The starting design is a 63-residue minibinder with three helices. It rests against its target, the phosphonate C-P lyase system protein PhnH from Anaerotignum, mainly through its first two helices and the loop that follows them. All structures and binding effects here come from computation, not experiment.

Target sequence: MMKQLHTFDDIFDTQKTFRLLLNAMANPSRVVSIQEGAEKLYGSKREMLTLAMTLLDKNTGFYTFGHTELDEQILLLTHAEKKTLEEADYVFVTEKEHLPEAFAKAKRGTLENPHTSATLIIGCSGERNVSCSISGPGVDGVATFQSPAVLKEAFRLRAEQEYEYPQGIDMIFVSPEGELFCIPRMVKKEE

Starting design: SAVTRVMKRFFPIDKKALPALKDDPEAREELKEEIREILEEFSGYEDDPEFRKIKEEIEKFLS

This is the structural model for those sequences.
Amino acid sequence: MMKQLHTFDDIFDTQKTFRLLLNAMANPSRVVSIQEGAEKLYGSKREMLTLAMTLLDKNTGFYTFGHTELDEQILLLTHAEKKTLEEADYVFVTEKEHLPEAFAKAKRGTLENPHTSATLIIGCSGERNVSCSISGPGVDGVATFQSPAVLKEAFRLRAEQEYEYPQGIDMIFVSPEGELFCIPRMVKKEE
Amino acid sequence: SAVTRVMKRFFPIDKKALPALKDDPEAREELKEEIREILEEFSGYEDDPEFRKIKEEIEKFLS
């Protein structure tokens, strides 16, 4: 008998979460909520596990900076492969202090195969108290929104990598409460 | 890109969800229309050949 059960449906809850993610990726300043799905899971990083259940499969590599509980849950529930930071397709930045290492080492793709870059899933505070302006795909001119403080540091670190187009790193920010927004690689901070 | 990777991951799930709704034609058409609406929100990615390819594949499936 399993000791930790969940009610997350691998078709319908995954589909709902997928729709929310696509909406957030298409509209980078928009905050969406994955709380409905996350409440059906367990553990200290249910919001990150929700994304893992949605995004990962047995052909996908992941890295969590040594978060043992999340590693075990992802391996059990998705059968994705645990990989090194340098090889992972999805990097779960479970503590903001890991951001510099994540940007320094995560796969950035190649000019020939930019799609092989990593996606950073970044844990953040649910507080959105810093004004941020952005532009790029999915943004009409310049959009201004309230963001977690960590976004400013993440933009700085990504810009410091000086990627050659079409290389880059996409970012997904998620709070413990399941509030989520996305900053794809071509979306830039204004000022 | 993450957009293309997410679409490639989820299009098979939509293919699976549509048959699961076979006894509810109204819900199936609603899902198809939702997929089309999401694709329209990505109009900023039309310059990406990889995105265009996956979009065409999805639209062919929905037709």

The binder's V6, F10, I38 and F42 cover a hydrophobic patch around the target's F18, L22 and M25. Nearby, binder R5 hydrogen-bonds to the target's backbone, and binder E34 forms a salt bridge with target R19. Each mutant is compared with the parent sequence, the best binder design so far.

## Mutant 1

What happens with K16W and L21Y?

Prediction: Binding is essentially unchanged, and the parent sequence stays. Binder K16 has no stable contact to lose, and L21 only grazes target F12. The mutant cannot be placed reliably, so what the new rings touch is unknown.

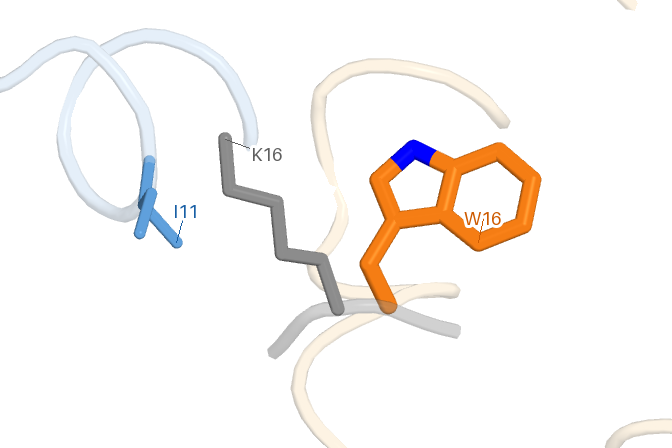
K16W overlaid on the parent pose near target I11, with the old side chain gray, the new one orange and target residues blue. Dashes in these pictures mark polar contacts in a single prediction; some don't hold up in repeat predictions, and the text doesn't count them.

## Mutant 2

How does G44D, in the binder's loop, fare?

Prediction: Binding is improved, and G44D is carried forward. Glycine only brushes target P137, whereas aspartate rests against it and hydrogen-bonds to the backbone of G138, plausibly anchoring the loop. Elsewhere, binder A20 meets target F12 and binder L31 meets target R19, while binder D14 loses its salt bridge to R19.

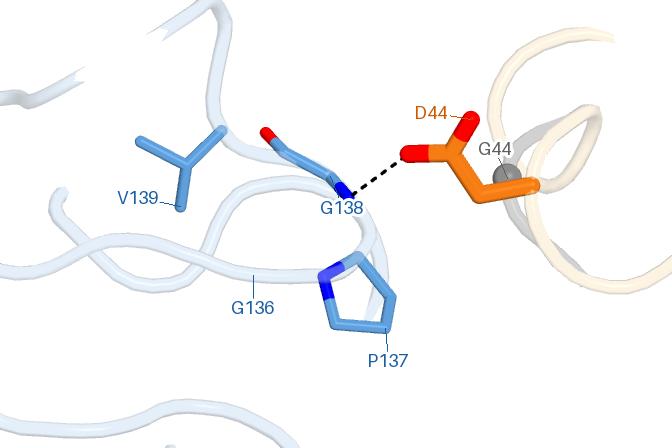
G44D beside target P137 and G138.

## Mutant 3

What does R9W do in the first helix?

Prediction: This mutant is a far poorer predicted binder and is dropped. The arginine lies against target L55 and D57 and hydrogen-bonds to the backbone of T54. No dependable pose emerges for tryptophan, but a rigid, bulky ring may fit this partly polar site badly.

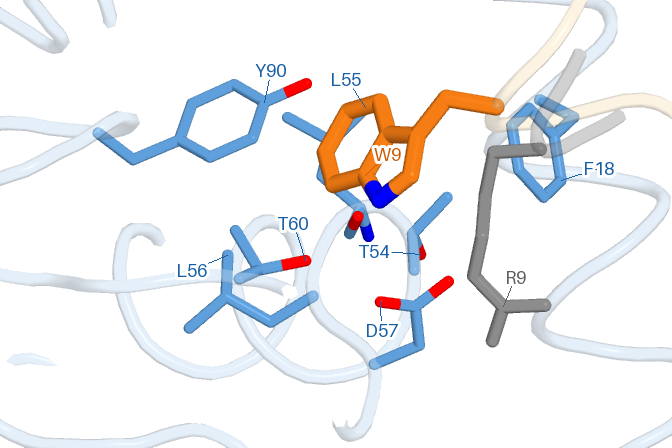
R9W overlaid on the parent pose near target T54, L55 and D57.

## Mutant 4

What about L21P with F42H?

Prediction: Binding is greatly reduced, and neither is kept. In the parent sequence, L21 touches target F12, and F42 covers target L22, M25 and A26. The mutant's placement is uncertain. Proline could disrupt the first helix, histidine could be too polar for the patch, or both.

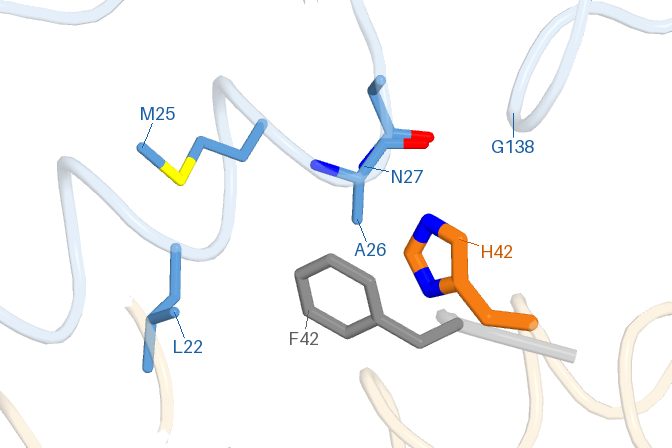
F42H overlaid on the parent pose near target L22, M25 and A26.

## Mutant 5

Does D44E change anything?

Prediction: The mutant is expected to bind more weakly, so D44 stays. Glutamate keeps the charge but is one carbon longer, and might overshoot the hydrogen bond to the backbone of target G138. Without a reliable pose, that remains a guess.

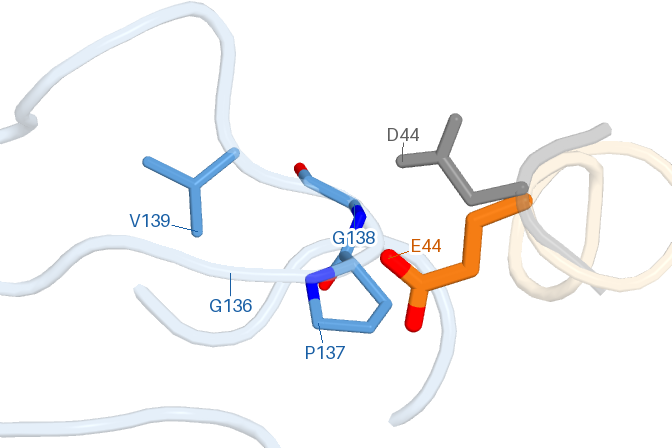
D44E overlaid on the parent pose beside target P137 and G138.

## Mutant 6

What follows from combining R9K and F10M?

Prediction: Binding is greatly improved, and both mutations join the parent sequence. Where arginine merely lies against target D57, lysine forms a salt bridge. It also hydrogen-bonds to target T60 and the L55 backbone, and touches F18 and Y90. Methionine keeps phenylalanine's contact with target F18 and reaches L22 as well. Lysine's compact charged tip and methionine's flexibility may both fit better, but their contributions cannot be separated.

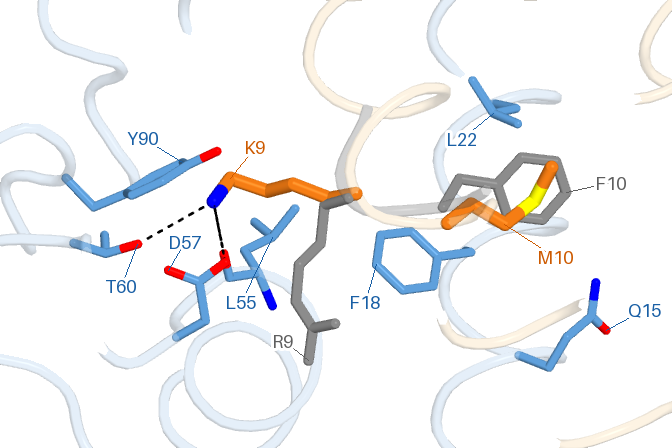
R9K and F10M among target F18, L22, D57 and T60.

## Mutant 7

How do D14Q and F42M compare with the parent sequence?

Prediction: Binding is sharply diminished, and the pair is discarded. Glutamine touches target Q15 without the hydrogen bond that aspartate makes. Methionine keeps target L22 and A26 but misses M25, suggesting that the broad phenyl ring covers this patch better. Binder K9 also loses its bond to target T60. Either mutation could be responsible.

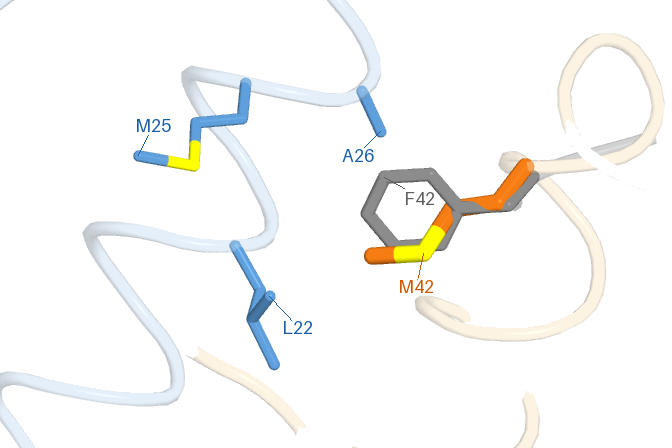
F42M beside target L22, M25 and A26.

## Mutant 8

What is the effect of E34Y with D44T?

Prediction: This is a much poorer predicted binder, so the parent sequence stands. Tyrosine trades the salt bridge with target R19 for a hydrogen bond to its backbone. Threonine only skims target P137 and G138, losing the loop's hydrogen bond. Removing either carboxylate could be costly.

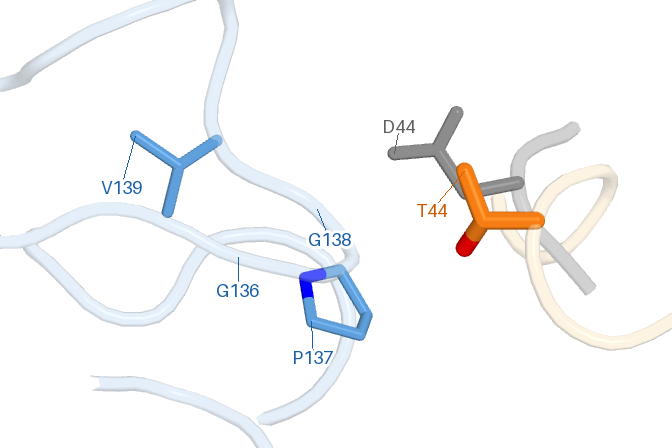
D44T beside target P137 and G138.

## Mutant 9

What happens when V6T and I13N make the first helix more polar?

Prediction: The mutant is predicted to bind more tightly and becomes the parent sequence. Threonine, shaped much like valine, retains target F18, L22 and M25. Asparagine gives up packing against target I11 and T14 but hydrogen-bonds to the I11 backbone, while staying against Q15 and F18. That bond may explain the gain, though neither mutation is tested alone.

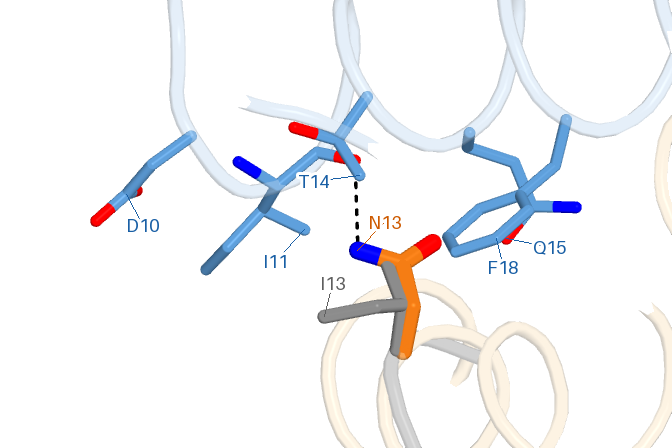
I13N among target I11, T14, Q15 and F18.

## Mutant 10

How does M7F fare alongside L21I?

Prediction: Binding is reduced, and both are left behind. Phenylalanine touches target L22 just as methionine does, so its bulk brings no new partner. Isoleucine, branched closer to the backbone, loses leucine's steady contact with target F12, which may contribute to the decline.

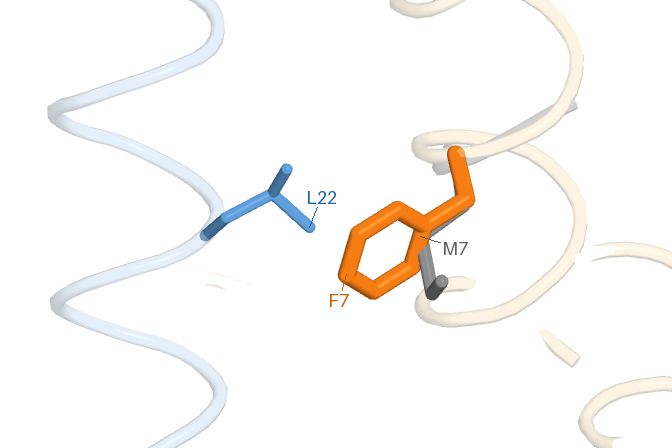
M7F next to target L22.

## Mutant 11

What do R5E and E34D do together?

Prediction: They diminish predicted binding and are not kept. Arginine hydrogen-bonds to target T119 and the backbones of D89, H115 and S117. Glutamate cannot donate such bonds, and only grazes target Y90 and H115. Aspartate preserves the salt bridge to target R19, making R5E the likelier cause.

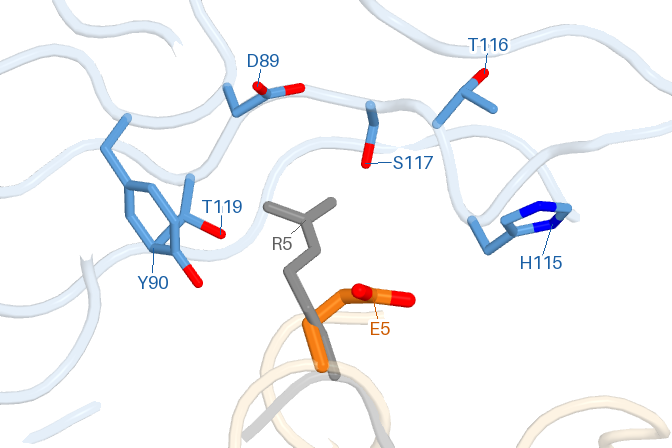
R5E among target D89, H115, S117 and T119.

## Mutant 12

And if E34D is paired with E41M?

Prediction: Binding is about the same, so the parent sequence remains. The salt bridge to target R19 survives. Methionine exchanges a hydrogen bond to target N27 for packing against N23 and A26, apparently an even trade.

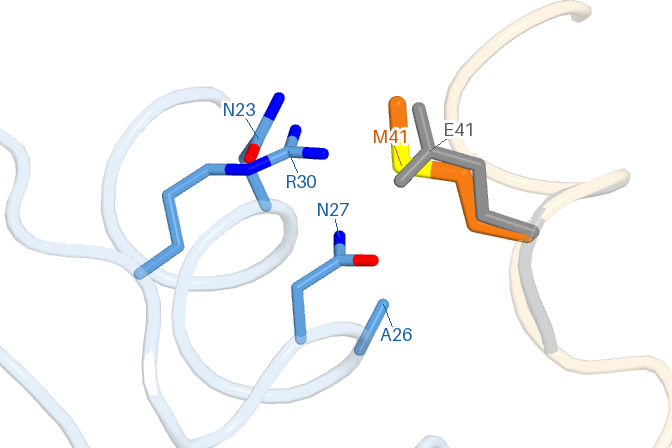
E41M near target N23, A26 and N27.

## Mutant 13

What does the larger side chain of A17I do?

Prediction: The mutant is a poorer predicted binder, and alanine stays. Isoleucine adds target I11 and Q15 to alanine's contact with F12. However, binder N13 and D14 both lose their hold on target Q15, so the extra bulk may displace more useful interactions.

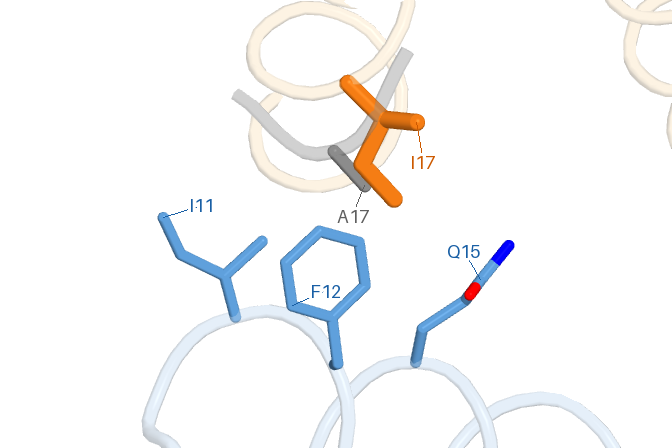
A17I among target I11, F12 and Q15.

## Mutant 14

How do the aromatic mutations V3Y and M7F fare?

Prediction: Binding is strongly reduced, and neither is adopted. Valine sits against target M25, whereas tyrosine makes only glancing contact with L22 and M25. Phenylalanine again touches target L22, and binder D44 loses its packing against target P137. The rings may be too large here, but M7F never appears alone, so its share is unclear.

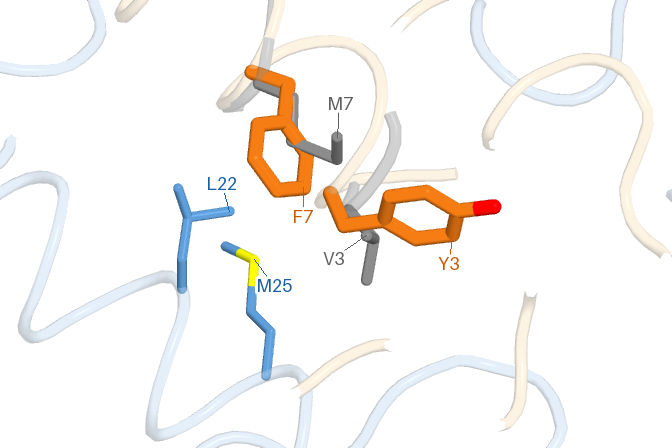
V3Y and M7F beside target L22 and M25.

## Mutant 15

What comes of R5S with T6L?

Prediction: This mutant is expected to bind far more weakly and is set aside. Serine loses arginine's hydrogen bonds and scarcely reaches target H115. Leucine keeps target L22 and M25 but swaps F18 for the target's L21. Both the lost bonds and the altered packing may matter.

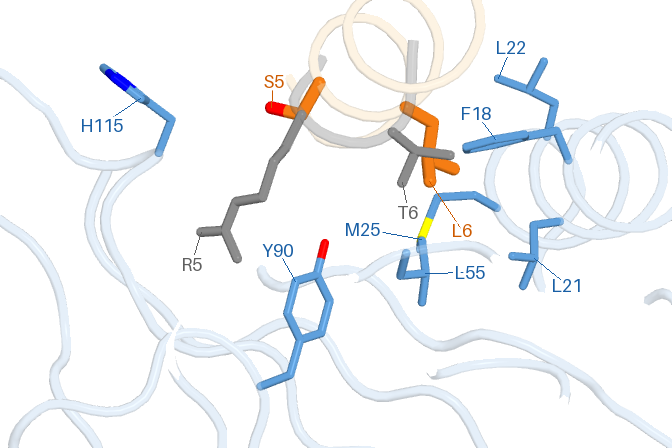
T6L and R5S near target F18, L21, L22, M25 and H115.

## Mutant 16

What about R5N with L31Y?

Prediction: Binding is reduced, and the parent sequence is retained. Asparagine only brushes target H115, probably being too short to replace arginine. Tyrosine leaves target R19 for I11 and F12, while still touching Q15 and bonding to it through the binder's backbone. The whole binder shifts, and its A2 loses target D170, so the cause is hard to assign.

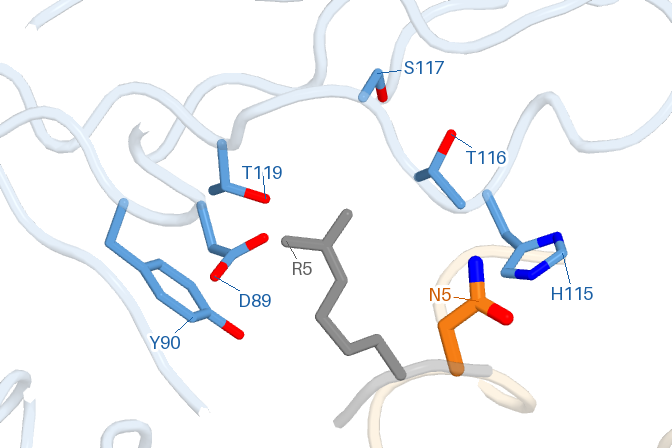
R5N among target D89, H115, S117 and T119.

## Mutant 17

What does E34D do by itself?

Prediction: Binding is effectively unchanged, and E34 stays. The shorter acid still forms the salt bridge with target R19. This points to R5E as the cause of the loss in mutant 11.

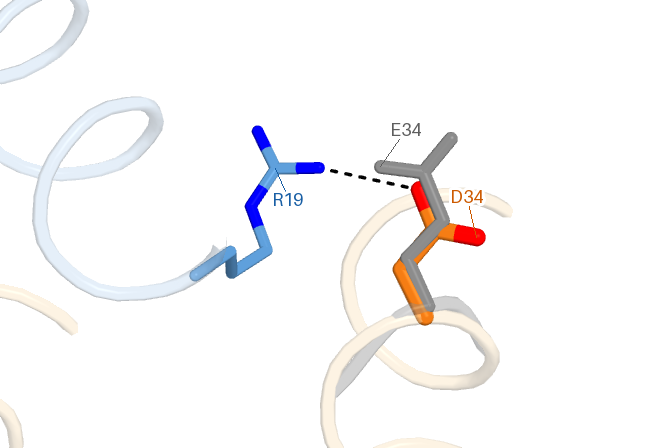
E34D beside target R19.

## The resulting design

The best design is mutant 9, which carries V6T, R9K, F10M, I13N and G44D. It is a far better predicted binder than the starting design, and its interface is modelled with confidence.

Final sequence: SAVTRTMKKMFPNDKKALPALKDDPEAREELKEEIREILEEFSDYEDDPEFRKIKEEIEKFLS

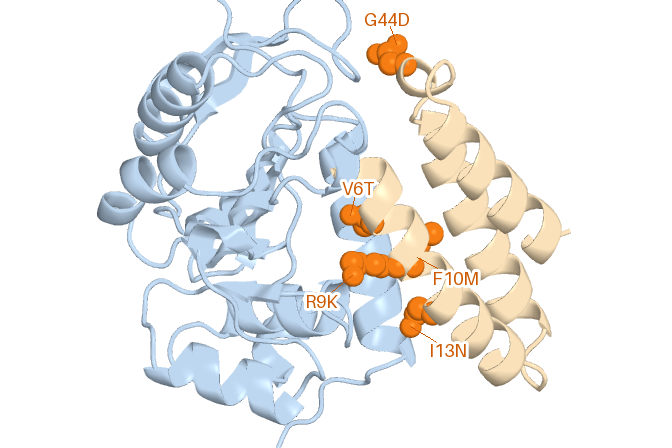
The final complex, with the target pale blue, the binder pale orange and the mutated side chains as orange spheres.

## What this target wants

The predictions favor a closely fitted cover for target F18, L22 and M25. The binder supplies it with a small branched residue at position 6, methionine at 10, isoleucine at 38 and phenylalanine at 42.

Around that patch, they favor polar side chains with a particular reach: arginine at binder position 5 for the target backbone around H115, lysine at 9 for target D57 and T60, asparagine at 13 for the target I11 backbone, and aspartate at 44 for the target G138 backbone. Either acid at binder position 34 serves target R19. Several of these preferences rest on paired mutations, while the one for D44 is shown directly.

The predictions disfavor tryptophan at binder position 9, isoleucine at 17 and glutamate at 44. Paired mutations also warn against replacing binder R5 or F42, or putting aromatic rings at positions 3 and 7. Touching more of this target does not by itself improve predicted binding.